The target is a KTSC domain-containing protein from Burkholderiaceae, and the sequence shown may be only one domain of it.

Target sequence: MQRYDDPDENSTVIGYEIFQEAIRVYFRDGSAYLYNYFTPRPEKVERLKLLAVAGDGLHTYIAQAVRHRYAMKIR

The site is mostly a helical surface. Target Leu50, Leu51, Val53 and Ala54 give it a greasy center, and target Glu46 and Arg47 add charge beside them. Target Ile18, on a strand, and the loop residues Gln2 and Asp56 lie around it.

The binder is a nanobody, numbered sequentially along the chain shown.

Starting design: QVQLQESGGGLVQAGGSLRLSCAASGTITSSNIMGWYRQAPGKQREWVAGILPSGSTAYADFVKGRFTISRDNAKNTVFLQMNSLKPEDTAVYYCNRKDLYSASPTGPWGKGTQVTVSS

In its modelled complex, CDR1 and CDR2 cover the helix, with Ile33 and Leu52 both against target Leu50. Framework Trp47 reaches target Leu51, Ala54 and Asp56. In CDR3, Lys98 meets target Val53, while Leu100 and Tyr101 meet target Ile18. Structures and outcomes alike are computed, not measured: each verdict on binding reflects how a structure prediction model rated the interface.

## Position 56, CDR2

What happens with isoleucine in place of Ser56? The serine makes only slight contact with target Glu46 and Leu50.

The mutation is favored by the calculation, by a plain margin, and the candidate becomes the working design. Ile56 now lies against target Glu43, Glu46 and Arg47, and the backbone of neighboring Thr57 gains a hydrogen bond to target Arg47. The larger, greasier side chain probably covers more of the helix.

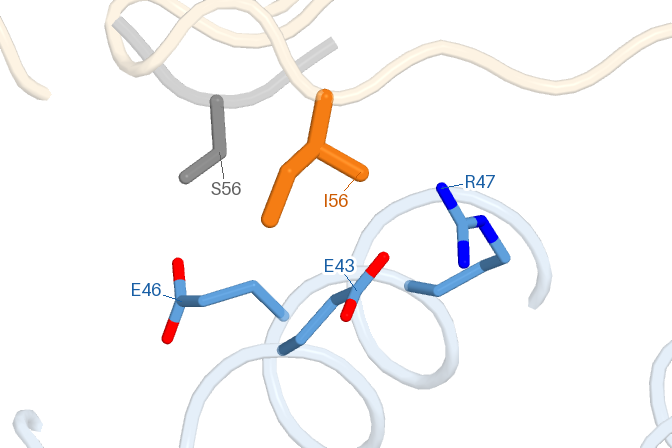
Isoleucine in place of Ser56 beside target Glu43, Glu46 and Arg47, with the old side chain gray, the new one orange and the target residues blue. Throughout, dashed lines are the polar contacts of just the one model drawn; only those that persist from model to model count as bonds in the text.

## Position 52, CDR2

Can this spot take a charge, with arginine in place of Leu52? The leucine sits against target Glu46 and Leu50.

By the model, this candidate is far less likely to bind, and the working design stays. Arg52 cannot be placed with confidence, so its contacts are unknown. A likely reason is that a charged side chain is a poor substitute for leucine beside target Leu50, even with an acid nearby.

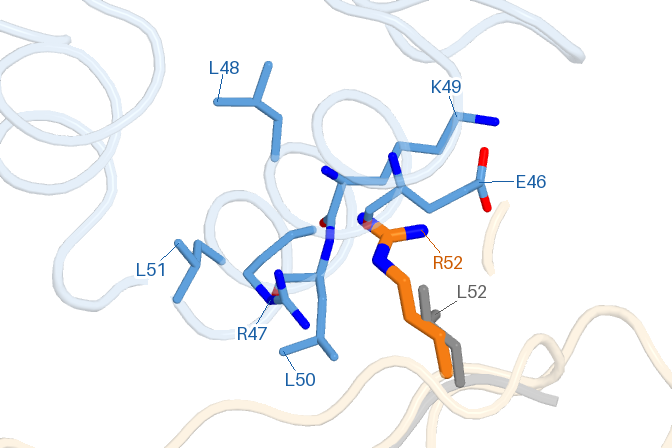
Arginine in place of Leu52, laid onto the earlier design's pose, near target Glu46, Arg47 and Leu50.

## Positions 56 and 104

How does the interface respond to two acids, glutamate in place of Ile56 and glutamate in place of Ser104? Ile56 touches target Glu43, Glu46 and Arg47; Ser104, in CDR3, has no steady contact.

The pair is predicted to be severely damaging, so the working design is kept. Neither glutamate has a reliable position. Negative charge near target Glu43 and Glu46 may be part of the problem, but the two mutations are not separated here.

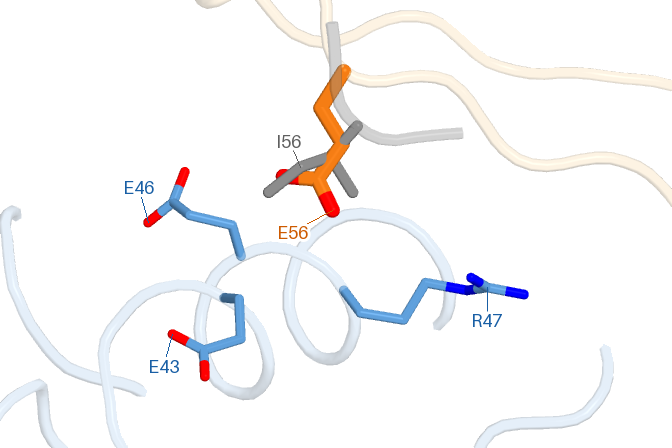
Glutamate in place of Ile56 near target Glu43, Glu46 and Arg47.

## Positions 51 and 52

Would aromatic rings suit CDR2, with tyrosine in place of Ile51 and phenylalanine in place of Leu52? Ile51 only grazes target Leu50, while Leu52 rests on target Glu46 and Leu50.

This candidate comes out far behind in the prediction, and the working design is unchanged. Neither ring is confidently placed. Both are bulkier than the side chains they replace, so crowding is a plausible cause, though either mutation could be responsible.

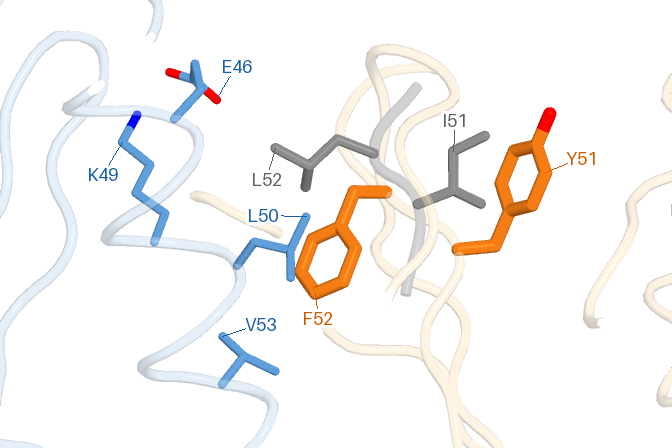
Tyrosine in place of Ile51 and phenylalanine in place of Leu52 near target Glu46, Lys49, Leu50 and Val53.

## Position 101, CDR3

What does aspartate in place of Tyr101 do? In the working design the tyrosine lies against target Ile18 and Phe19.

The mutation is strongly disfavored by the calculation and is not carried forward. Asp101 has no dependable position. A small, charged side chain probably cannot replace an aromatic ring next to two greasy target residues.

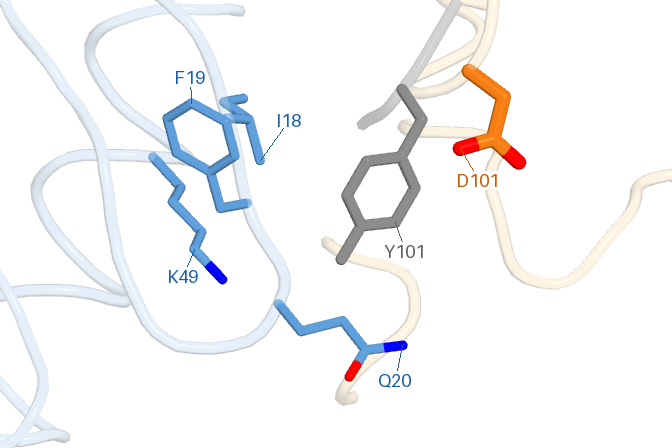
Aspartate in place of Tyr101 near target Ile18, Phe19, Gln20 and Lys49.

## Position 50, CDR2

Is there room for a large side chain, phenylalanine in place of Gly50? The glycine comes only lightly into contact with target Leu50.

The candidate is predicted to bind much more weakly, and the working design stands. Phe50 is not placed with confidence. Glycine has no side chain, so a bulky ring this close to the helix may simply not fit.

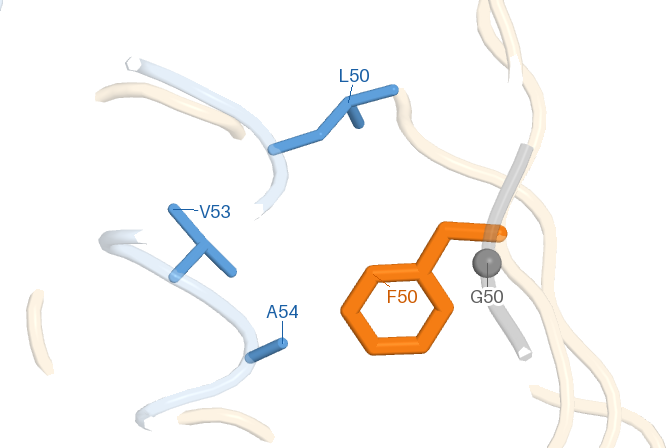
Phenylalanine in place of Gly50 near target Leu50, Val53 and Ala54.

## Position 50 with a hydroxylated ring

Does tyrosine in place of Gly50 fare differently? The starting point is the same glycine, lightly touching target Leu50.

It too is predicted to be highly damaging, and the working design remains. Tyr50 does meet target Leu50, Val53 and Ala54, but the binder shifts: Trp47 loses target Leu50 and Ile56 loses target Arg47. The ring's new contacts seem to come at its neighbors' expense, which again suggests a size limit.

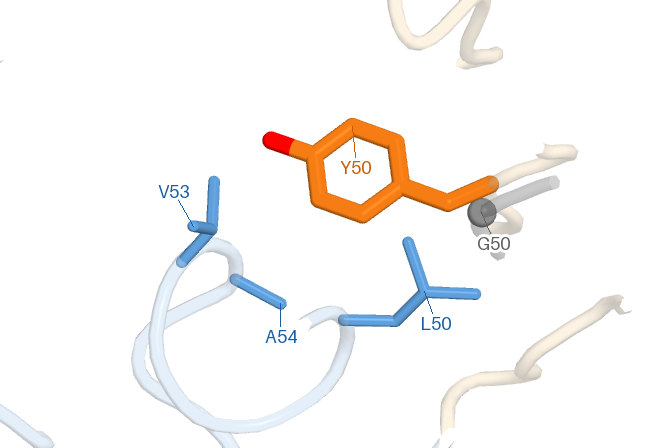
Tyrosine in place of Gly50 near target Leu50, Val53 and Ala54.

## Position 58, CDR2

What if a long, positive side chain enters here, arginine in place of Ala58? The alanine nestles against target Leu50 and Leu51.

By the model, the candidate is far less likely to bind; the working design is retained. The binder takes up a different pose, in which Arg58 touches target Phe38 and Arg41. Its charge matches that of target Arg41, and this repulsion is one likely cost.

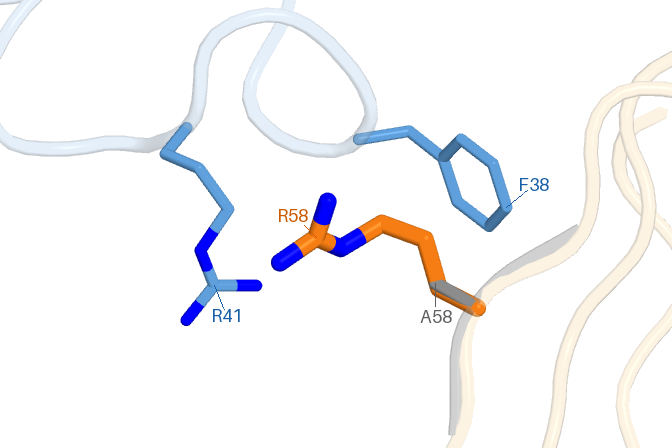
Arginine in place of Ala58 near target Phe38 and Arg41, with the old binder laid onto the new pose.

## Position 50 with a small side chain

Is serine in place of Gly50 small enough to fit? Gly50 still has only its light contact with target Leu50.

This candidate falls behind in the prediction, plainly but not drastically, so the working design holds. Ser50 rests on target Leu50, and Tyr101 gains target Gln20. Against that, Trp47 loses target Leu50 and Ala58 loses target Leu51. Even a small side chain appears to disturb the surrounding contacts.

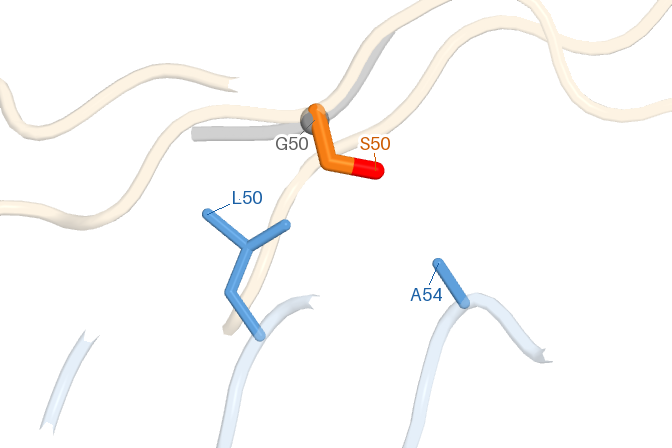
Serine in place of Gly50 near target Leu50 and Ala54.

## Position 101 with a smaller ring

Can histidine in place of Tyr101 do the tyrosine's job? That job is contact with target Ile18 and Phe19.

The mutation is disfavored by the calculation, clearly though not extremely, and is dropped. His101 keeps just a faint contact with target Gln20. It is smaller and more polar than tyrosine, which may explain the loss of both greasy partners.

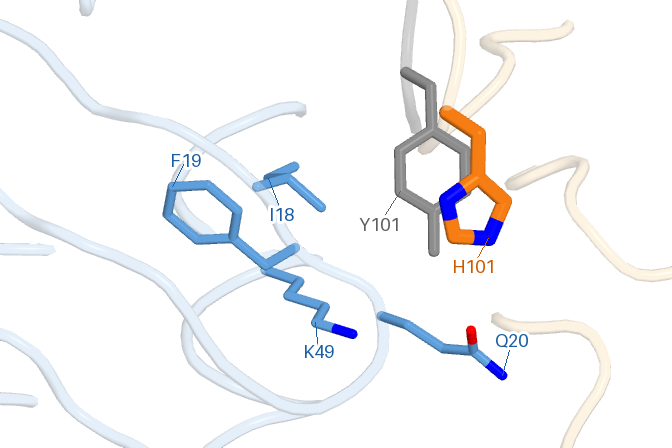
Histidine in place of Tyr101 near target Ile18, Phe19, Gln20 and Lys49.

## Position 103, CDR3

What does proline in place of Ala103 change? The alanine has a marginal contact with target Gln2.

The mutation is predicted to be tolerated: the candidate is about level with the working design, which stays as it was. Pro103 makes a firmer contact with target Gln2. One more contact at this loop residue seems to count for little by itself.

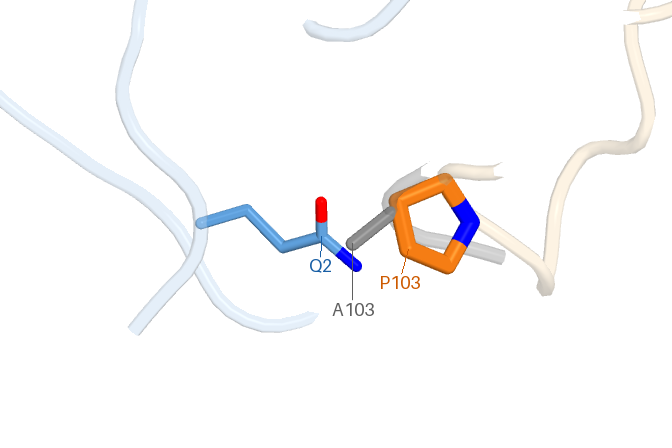
Proline in place of Ala103 near target Gln2.

## Positions 56 and 58

How do two polar amides perform, asparagine in place of Ile56 and asparagine in place of Ala58? Ile56 covers target Glu43, Glu46 and Arg47, and Ala58 meets target Leu50 and Leu51.

The pair is predicted to bind far more weakly, leaving the working design in place. Neither asparagine is reliably positioned. Swapping two nonpolar side chains for polar ones probably weakens the greasy contact, but the share of each is unknown.

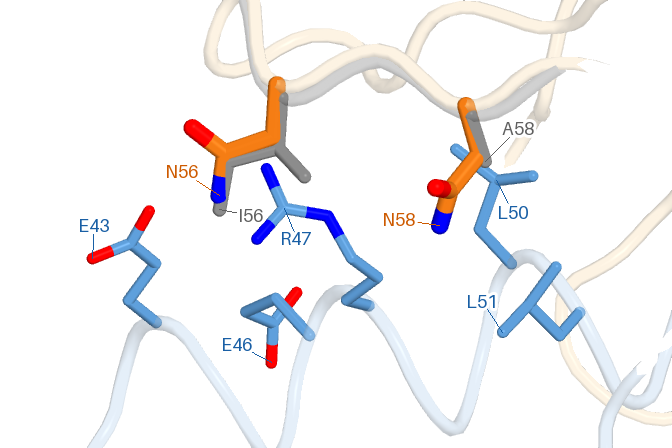
Asparagine in place of Ile56 and of Ala58, laid onto the earlier design's pose, near target Glu43, Glu46, Arg47, Leu50 and Leu51.

## Positions 33 and 103

What if valine in place of Ile33 is combined with proline in place of Ala103? Ile33, in CDR1, touches target Leu50 and Val53; Ala103 has its marginal contact with target Gln2.

The pair comes out plainly ahead in the prediction and becomes the working design. Val33 keeps target Leu50 but gives up Val53, while Pro103 settles on target Gln2. Since the proline alone changes little, the valine may matter, alone or in combination. The contacts do not show why.

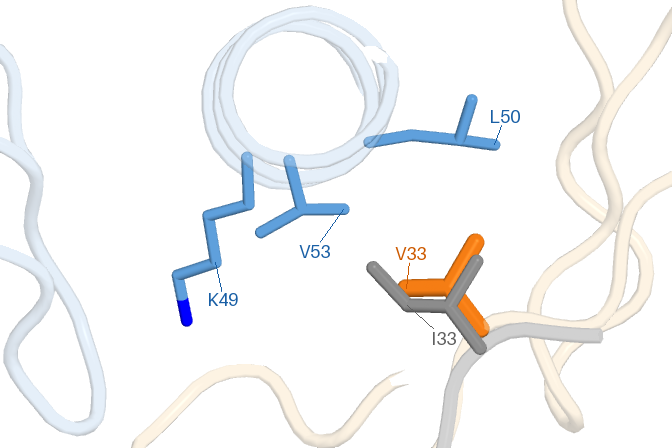
Valine in place of Ile33 near target Lys49, Leu50 and Val53.

## Position 53, CDR2

Does leucine in place of Pro53 make a difference? The proline has no steady contact with the target.

The mutation is predicted to be advantageous, by a plain margin, and this candidate is the new working design. Yet Leu53 has no steady target contact either, so the contacts leave the gain unexplained.

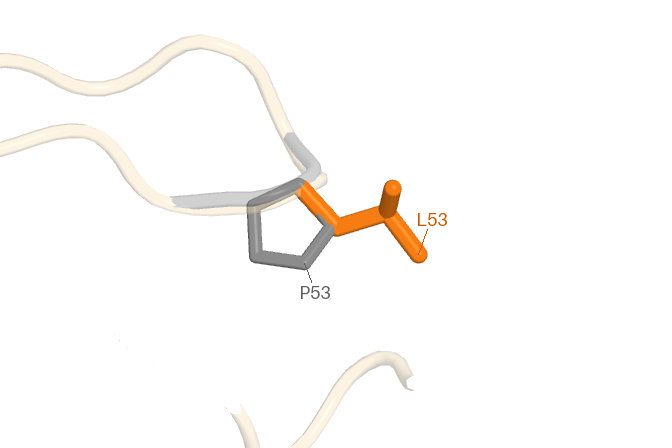
Leucine in place of Pro53, with no target residue close enough to be drawn.

## Positions 98 and 101

How does CDR3 handle tyrosine in place of Lys98 together with phenylalanine in place of Tyr101? The lysine side chain contacts target Val53 and hydrogen-bonds to its backbone. Tyr101 touches target Ile18, Phe19 and Gln20.

By the model, this candidate is less likely to bind, by a clear margin, and the working design is kept. Tyr98 retains target Val53 without the hydrogen bond, and Phe101 loses target Gln20. Trp47 also loses target Leu50. The lost polar contact may contribute, but the two mutations cannot be told apart.

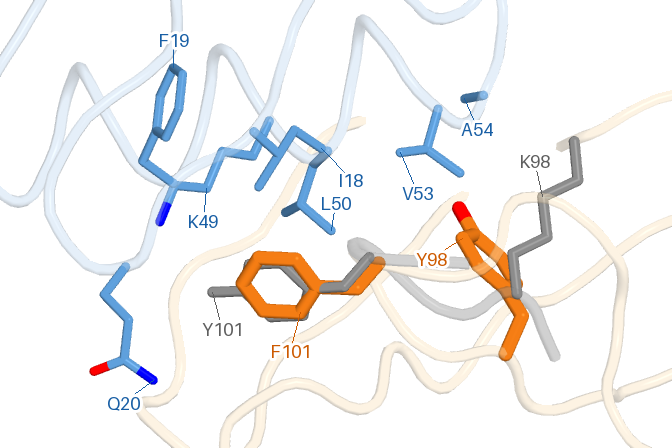
Tyrosine in place of Lys98 and phenylalanine in place of Tyr101 near target Ile18, Phe19, Gln20 and Val53.

## Position 52 with a polar ring

Could histidine in place of Leu52 hold the same ground? The leucine still sits on target Glu46 and Leu50.

The mutation is predicted to be severely damaging, and the working design is unchanged. His52 only brushes those two target residues. A more polar side chain is likely a poor match for target Leu50.

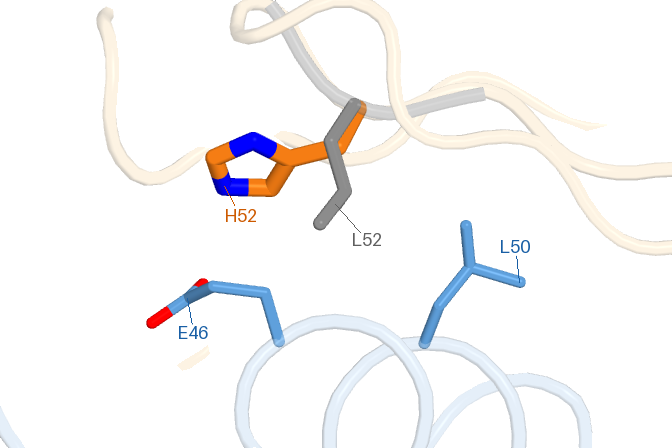
Histidine in place of Leu52 near target Glu46 and Leu50.

## Position 52 cut short

How much of the side chain is needed, if alanine takes the place of Leu52? The contacts at stake are again target Glu46 and Leu50.

The candidate is predicted to bind more weakly, a plain loss, and the working design stays. Ala52 has a slight contact with target Leu50 and none with Glu46, and Val33 loses target Leu50 as well. Alanine is nonpolar but probably too short to fill the space.

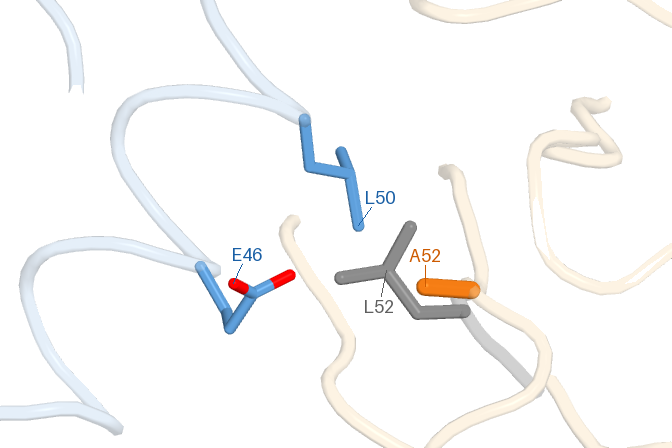
Alanine in place of Leu52 near target Glu46 and Leu50.

## The overall best

The best design is the one that gained leucine at position 53. It also carries Ile56, Val33 and Pro103, and is predicted to bind far better than the starting design, with moderate confidence in its modelled interface.

Best design: QVQLQESGGGLVQAGGSLRLSCAASGTITSSNVMGWYRQAPGKQREWVAGILLSGITAYADFVKGRFTISRDNAKNTVFLQMNSLKPEDTAVYYCNRKDLYSPSPTGPWGKGTQVTVSS

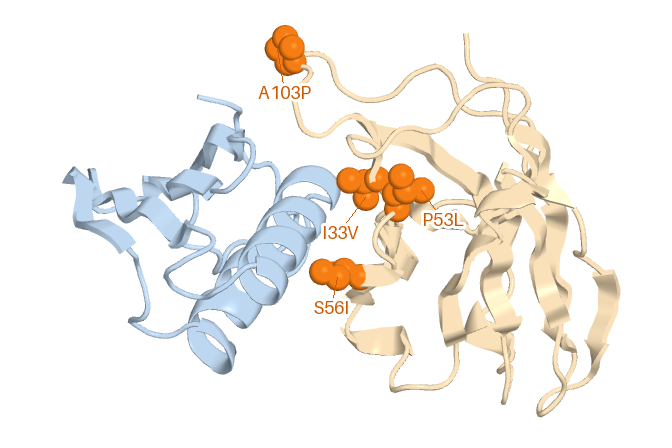
The whole complex, with the target pale blue, the binder pale orange and the side chains that differ from the start shown as orange spheres.

## What this target wants

The predictions favor a snug, mostly nonpolar CDR2 over the target helix. Position 52 wants leucine: alanine is too little, and arginine and histidine do worse still. Position 56 wants a greasy side chain such as isoleucine. Position 58 suits small alanine, with arginine clearly unfavorable; asparagine failed at 56 and 58 only as a pair. Position 50 is best left as glycine, since even serine costs something.

In CDR3, position 101 favors tyrosine against target Ile18 and Phe19, and aspartate and histidine both lose ground. Lys98 looks worth keeping for its hydrogen bond to the backbone of target Val53, though its replacement was tried only alongside a change at 101. Trp47 and Leu100 also line the modelled interface but were never varied.

Valine at 33 with proline at 103 is favored as a pair, and leucine at 53 helps for reasons the contacts do not reveal. Above all, avoid putting charge or bulk where CDR2 meets target Leu50.